# A nanobody against an FKBP-type isomerase from Methanosarcina

An arginine set in a helix marks this site on an FKBP-type peptidyl-prolyl cis-trans isomerase from Methanosarcina. Around it lie hydrophobic side chains, a proline-glycine loop and strands bearing glutamine and lysine. All structures and binding outcomes here were computed, not measured.

Target sequence, possibly a single domain: MECGKEKKKILKIAPEEAYGEYKDYLVQKIPLLRLELSEPPEAGERIITPGGKEVKVLDSTETCAILDFNHELAGKTLILEIKLVSIVSKPEI

Starting nanobody: QVQLVESGGGLVQAGGSLRLSCAASGSISDIFMEGWYRQAPGKQRELVAAIFDSGNIDYADSVKGRFTLSRDNAKNTVYLQMNSLKPEDTAVYYCNVLASESYWGQGTQVTVSS

Here is the predicted structure of the unmutated complex.
């Protein structure tokens, strides 16, 4: 068998085919009292809401947090490397 | 796919009243918060009123005593009763349901003339 028998495929998956576009309206200002936190969270911190959702803190004030409810990969093009490891033949049809 | 459908906006004189409705087209599990935001031209979207999974209801200071948020669980509908309306209440009002995702309605225009 010749050089190059091992094949790699690079797939680019646009945001609309993956985790969706980044949406500005999923950035929401929430009262800290309703997050059941003892102190304002720091920007960049991830917190768990009382409903169990993990969200990123973009900023906070003394009374509110600005939370990013977007998926971490929203607006990102995914680049997948797919490598053929082996071929398993079986009857088709 | 769940959609939120808002109704009840319009033009009203200062001192008047409007009742906004927001109906969900299906079930949404594990709701943390549901209520209303508003956005005036050139301003950021701000919370107006919300009911949380604890049963607590929060209002923006500017609307306390004038607006009342309520929910009809049988109809999957959230209402915002807006009394004693002021020109400063003029905005697009958006229904929001915050759960594992954040759901938004299309917005309904409220215009309060002096």
């Amino acid at each position: 068998m010749e050089c190059g028998k091992e094949k790699k495929k690079i797939l680019k998956i646009a945001p609309e085919e993956a985790y969706g576009e980044y949406k500005d309206y999923l950035v929401q200002k929430i009262p800290l009292l309703r997050l059941e936190l003892s102190e304002p969270p720091e920007a960049g911190e991830r917190i768990i809401t009382p409903g169990g959702k993990e969200v990123k803190v973009l900023d906070s004030t003394e009374t509110c947090a600005i939370l990013d409810f977007n998926h971490e990969l929203a607006g990102k093009t995914l680049i997948l490397e797919i490598k053929l490891v082996s071929i398993v033949s079986k009857p088709e049809i | 796919q769940v959609q939120l459908v808002e109704s009840g906006g319009g033009l009203v004189q200062a001192g008047g009243s409007l009742r906004l409705s927001c109906a969900a087209s299906g079930s949404i599990s594990d709701i943390f918060m549901e209520g209303w935001y508003r956005q005036a031209p050139g301003k950021q979207r701000e919370l107006v009123a919300a009911i949380f999974d604890s049963g607590n209801i929060d209002y923006a200071d500017s609307v306390k005593g004038r607006f009342t948020l309520s929910r009809d669980n049988a109809k999957n509908t959230v209402y915002l009763q807006m009394n004693s309306l002021k020109p400063e209440d003029t905005a697009v009002y958006y229904c929001n349901v915050l759960a594992s995702e954040s759901y938004w309605g299309q917005g309904t225009q409220v215009t309060v003339s002096s």

Numbering is sequential along each chain, not by antibody convention. All mutations were in the nanobody, and each design was compared with the baseline, the best design so far. The starting nanobody had no reliably modelled pose.

## The three CDR loops

The Phe52Gln/Ser100Arg design was predicted to engage the target less strongly than the baseline. It made CDR2 more polar and added a positive charge to CDR3, but with neither pose reliable, contacts could not explain the result.

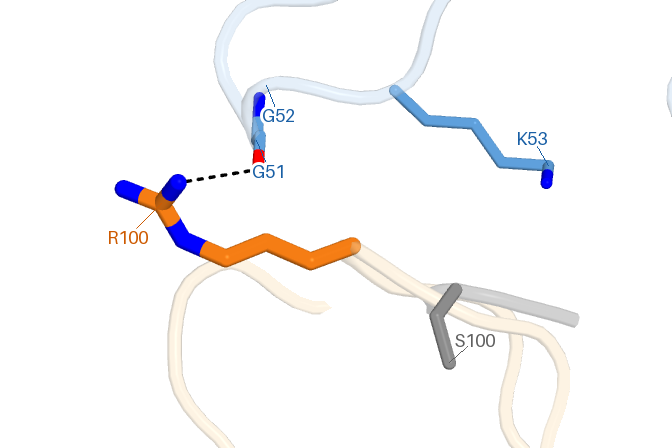
Ser100Arg near target Gly51, Gly52 and Lys53, with the old side chain gray, the new one orange and target residues blue. In every panel, a dashed line is a polar contact in that particular model; the description keeps to bonds found in a majority of the models.

The Phe32Arg/Asp58Glu design lost predicted affinity. A cation replaced a CDR1 ring and a CDR2 acid grew longer, again without a dependable pose to interpret.

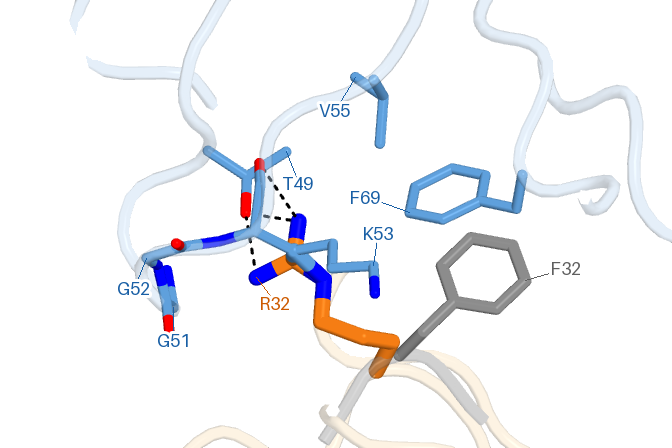
Phe32Arg near target Thr49, Lys53 and Phe69, with the old binder laid onto the new pose.

Phe32Trp/Ser102Ile was judged far better in modelled binding and became the baseline. A well-defined pose emerged, with Trp32 against target Arg34, Leu35, Thr49, Pro50 and Gly51, and Ile102 of CDR3 against target Leu26, Lys53 and Phe69. The broad indole plausibly bridged helix and loop better than a phenyl ring, although neither mutation was tested alone.

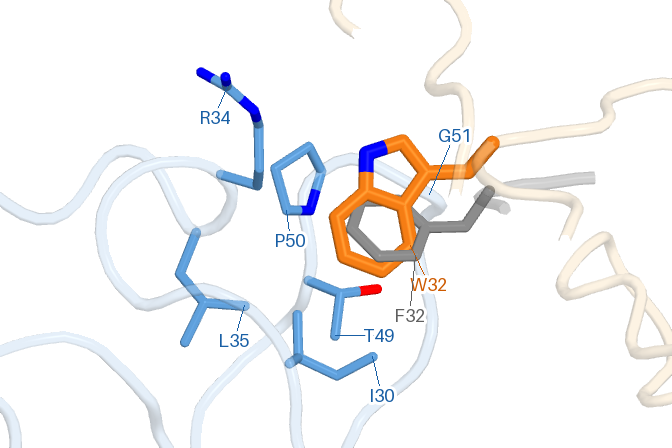
Phe32Trp among target Arg34, Leu35, Thr49, Pro50 and Gly51.

## CDR2 and CDR3 around the target's Arg34 and Phe69

Predicted binding improved after Phe52Trp/Leu98Ile, and both mutations were carried forward. Phe52 had rested on target Pro31 and Arg34, and the larger Trp52 also reached Ile30, perhaps burying more nonpolar surface. Ile98 met target Phe69 as leucine had. The nanobody's Tyr37 and Asp58 stopped packing against target Gln28 and Pro31, respectively.

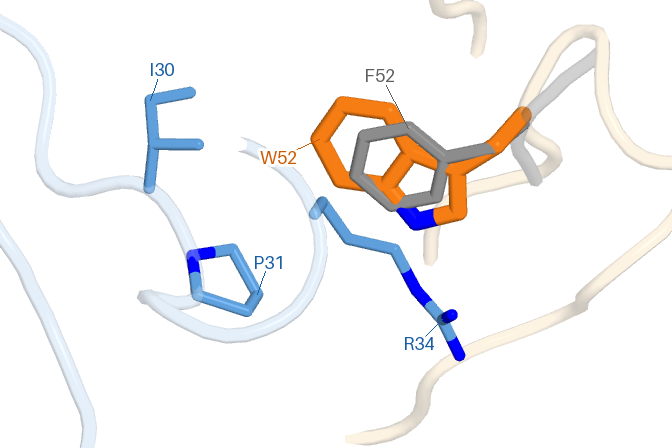
Phe52Trp beside target Ile30, Pro31 and Arg34.

Versus the baseline, Asp58Leu/Ile98Val was predicted to be a far weaker binder. Leucine could not reproduce the salt bridge from Asp58 to target Arg34, and valine shortened the side chain that had met target Phe69. Either might explain why no reliable pose remained.

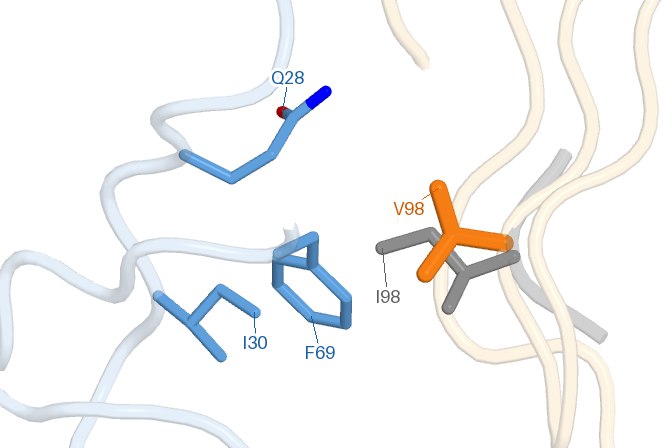
Ile98Val near target Gln28, Ile30 and Phe69.

In modelled binding, Trp52Phe/Asp58Asn was a large step backward. The pose became uncertain. Both mutated residues had contacted target Arg34, so the smaller ring and neutral amide may have loosened the same region.

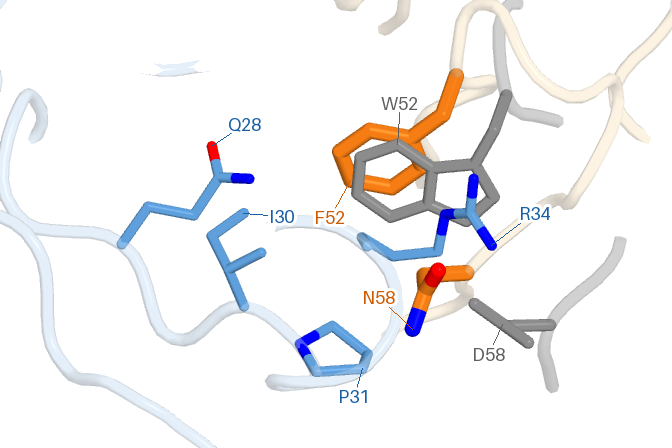
Trp52Phe/Asp58Asn near target Ile30, Pro31 and Arg34.

The Trp52Glu/Asn96Leu design was predicted to engage the target far less strongly, and could not be placed with confidence. Glutamate might complement target Arg34, but offered little to the nonpolar Ile30 and Pro31 that Trp52 had covered. Leucine also could not make the hydrogen bond from Asn96 to target Gln28.

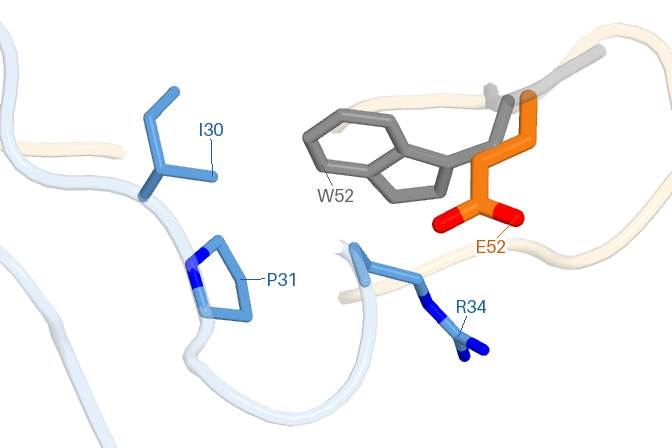
Trp52Glu near target Ile30, Pro31 and Arg34, with the variant laid onto the earlier pose.

## CDR3 and CDR2 around the target's Gln28, Lys53 and Arg34

The Ala99Leu/Ile102Ser design gained predicted affinity and became the baseline. Position 99 stayed peripheral, grazing target Gly51 instead of Lys53. The restored Ser102 gave up isoleucine's contacts with target Leu26 and Lys53, kept Phe69 and hydrogen-bonded to Gln28.

Target Lys53 lost a backbone hydrogen bond with the nanobody's Ser100, but now packed against Ser100 and Glu101 and formed a salt bridge with the latter. These new contacts may account for the gain. Since Ile102 proved dispensable here, Trp32 seemed the likelier source of the earlier improvement.

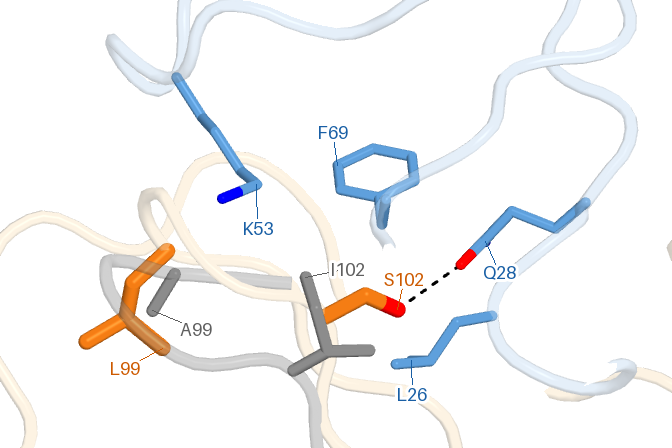
Ala99Leu/Ile102Ser with target Leu26, Gln28, Lys53 and Phe69.

Trp52Phe/Asp58Asn, repeated on this baseline, was judged far worse in modelled binding. The packing of Trp52 on target Ile30, Pro31 and Arg34 and the Asp58 salt bridge both disappeared, and neither replacement held a stable contact. The altered CDR3 apparently could not compensate.

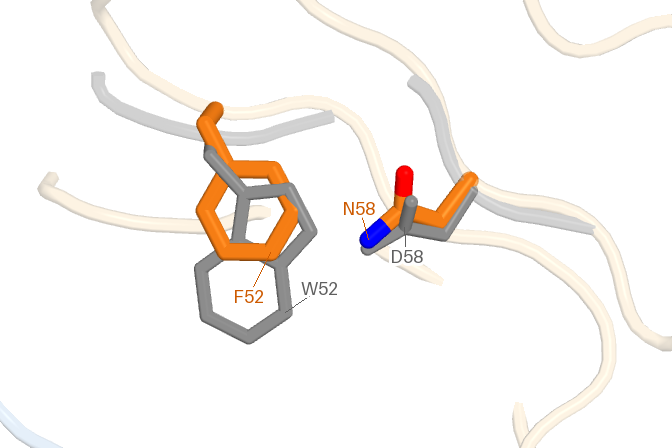
Trp52Phe/Asp58Asn with the old binder laid onto the new pose and no target residue near enough to draw.

Predicted binding fell steeply after Asp58Pro/Ser100Phe, leaving no trustworthy pose. Proline removed the acid that had paired with target Arg34 and may have strained the backbone. Phenylalanine put a bulky ring where a small serine had lain against target Lys53.

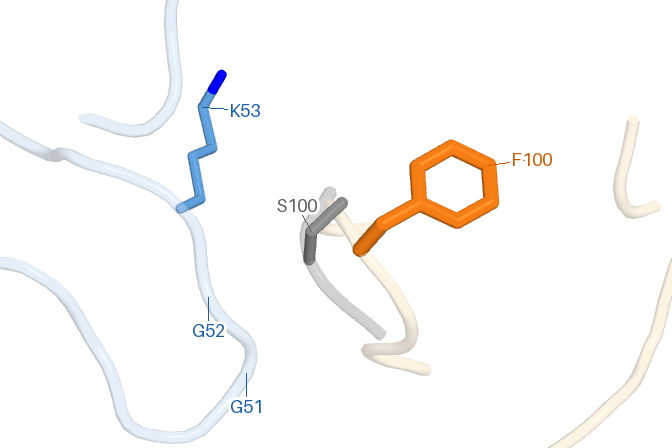
Ser100Phe near target Gly51, Gly52 and Lys53, with the variant laid onto the earlier pose.

Against the baseline, Glu101Thr/Ser102Asp was expected to bind far more weakly. Thr101 only brushed target Lys53, and Asp102 took over the salt bridge while losing serine's contacts with target Gln28 and Phe69. The nanobody's Asn96 also lost its bond to Gln28, and Leu47 and Ser100 lost their packing. Moving the charge by one residue thus preserved the ion pair but not its surroundings.

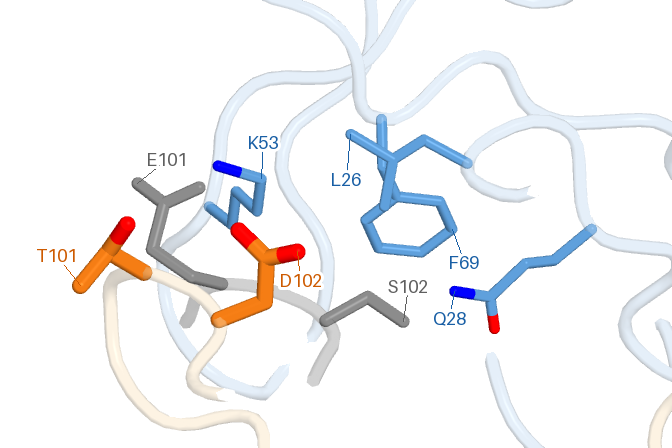
Glu101Thr/Ser102Asp with target Leu26, Gln28, Lys53 and Phe69.

For predicted binding, Asn96Ser/Ser102Gly was a major setback. Both original residues had hydrogen-bonded to target Gln28, and neither replacement stayed in contact with the target. Serine was probably too short at 96, and glycine had no hydroxyl to offer.

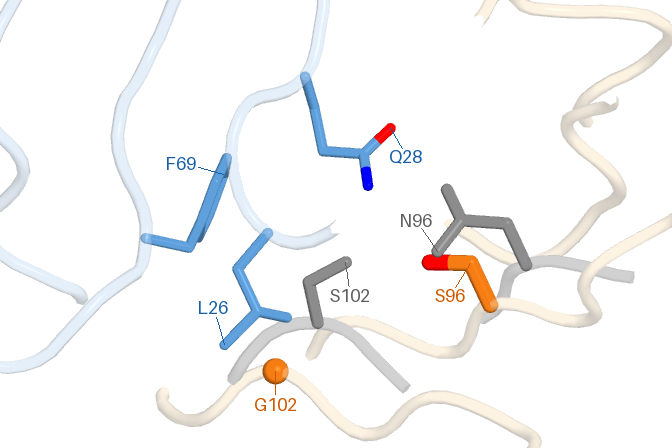
Asn96Ser/Ser102Gly near target Leu26, Gln28 and Phe69.

The Ser100Lys/Glu101Leu design engaged the target less strongly in the model. Position 100 shifted its contact from target Lys53 to Gly52, while Leu101 kept the packing on Lys53 without the salt bridge. Removing an acid and adding a base beside a lysine plausibly spoiled the charge match.

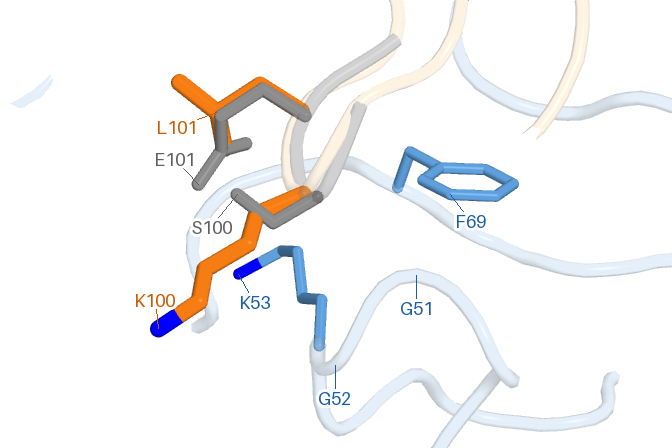
Ser100Lys/Glu101Leu with target Gly51, Gly52, Lys53 and Phe69.

The Asp58Gln/Ser102Gly design lost much of its predicted affinity, along with a well-defined pose. It removed both the charge facing target Arg34 and the side chain that had met target Gln28 and Phe69, possibly weakening two separate anchors.

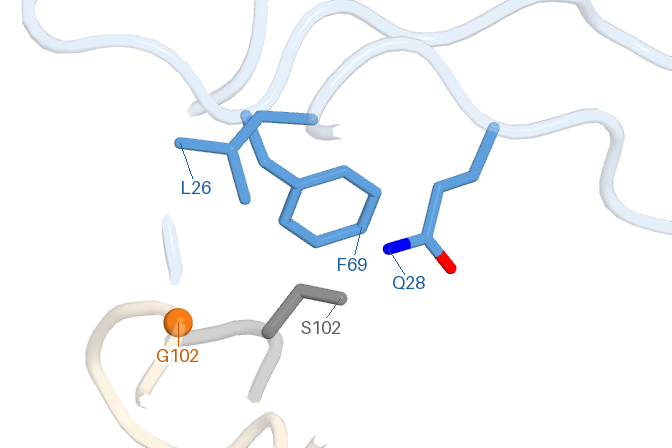
Ser102Gly near target Leu26, Gln28 and Phe69.

## The Arg34 helix and neighboring surfaces

Trp32Tyr/Leu99Ser was judged far worse in predicted binding. Tyr32 hydrogen-bonded to the backbone of target Arg34 and still met Pro50 and Gly51, but lost tryptophan's packing on Arg34, Leu35 and Thr49. Ser99 skimmed target Gly51 as leucine had, and Ser100 no longer packed against target Lys53. Reduced coverage at 32 was a likely cause, though not an isolated one.

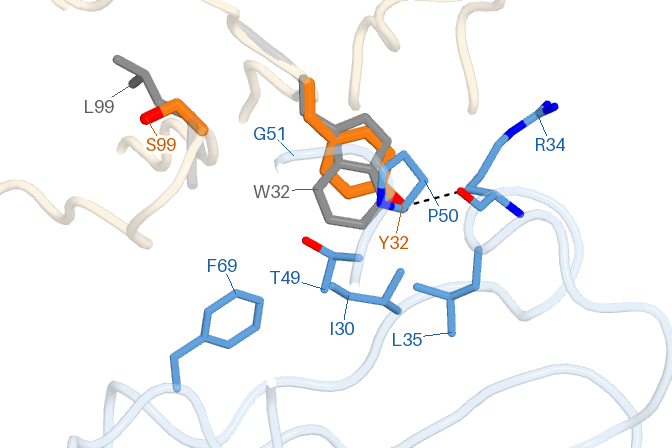
Trp32Tyr/Leu99Ser with target Arg34, Leu35, Thr49, Pro50 and Gly51.

Modelled binding was reduced after Asp58Asn/Leu99Met. Asn58 traded the salt bridge for a glancing contact with target Arg34, and Met99 remained marginal at target Gly51. Trp32 reached target Ile30, but Tyr37 lost its hydrogen bond to the target's Lys29 backbone, and Leu47 and Ser100 lost their packing. The loss was milder than with Trp52Phe/Asp58Asn, suggesting that Trp52 also mattered.

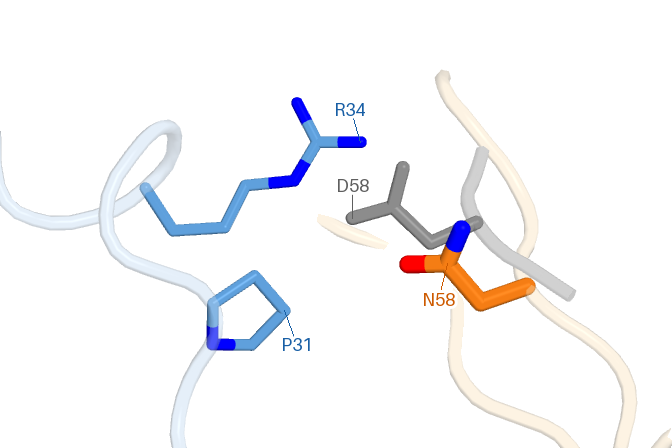
Asp58Asn beside target Pro31 and Arg34.

Versus the baseline, Asn56Asp/Ser102Leu was predicted to be the weaker binder. Asp56 kept asparagine's packing on target Arg34 and added a salt bridge. Leu102 lay against target Leu26, Gln28 and Phe69 but lacked serine's hydrogen bond. Trp32 again reached target Ile30, while framework Tyr37, Leu47 and Trp104 lost contacts with the target's Lys29 backbone, Pro31 and Gln28, respectively. These losses may have outweighed the extra ion pair.

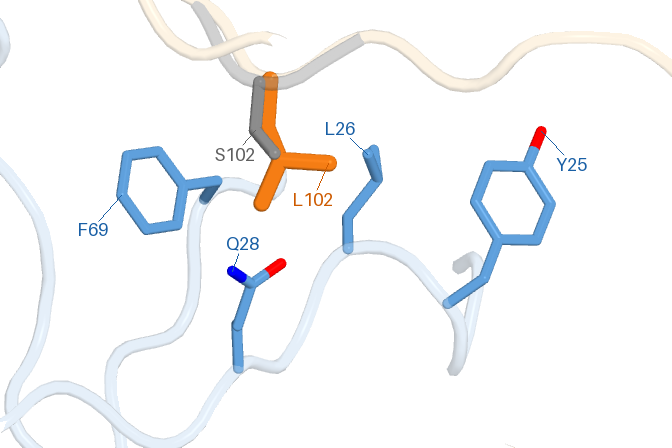
Ser102Leu with target Tyr25, Leu26, Gln28 and Phe69.

## The interface as a whole

The best design carried Phe32Trp/Phe52Trp/Leu98Ile/Ala99Leu. It had a confidently modelled interface and was predicted to bind far better than the starting nanobody.

Its sequence: QVQLVESGGGLVQAGGSLRLSCAASGSISDIWMEGWYRQAPGKQRELVAAIWDSGNIDYADSVKGRFTLSRDNAKNTVYLQMNSLKPEDTAVYYCNVILSESYWGQGTQVTVSS

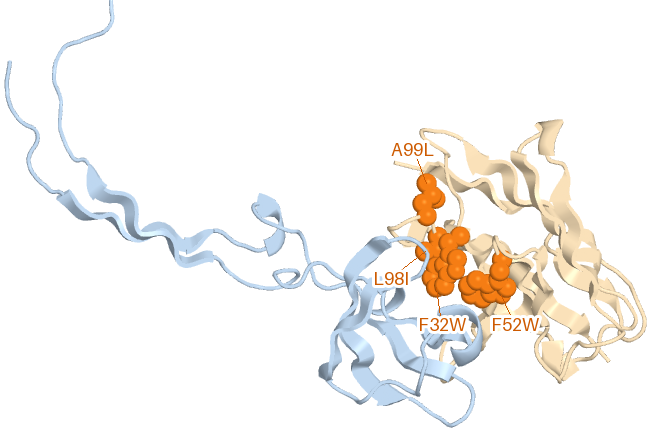
The final complex, with the target pale blue, the nanobody pale orange and side chains that differ from the start as orange spheres.

The predictions favored large aromatics around target Arg34, with Trp32 spanning helix and loop and Trp52 covering target Ile30 and Pro31. They favored acids opposite two target cations, Asp58 at Arg34 and Glu101 at Lys53. Target Gln28 was best served by hydrogen bonds from the nanobody's Tyr37, Asn96 and Ser102, and target Phe69 by packing from Ile98 and Ser102. Framework Leu47 and Trp104 extended the interface to target Pro31 and Tyr25, while position 99 contributed little direct contact.

Because mutations came in pairs, individual contributions remained inferences. Overall, the predictions argued against shrinking either CDR tryptophan, removing or relocating either acid, placing bulky or basic residues at 100, or giving up hydrogen bonds to target Gln28.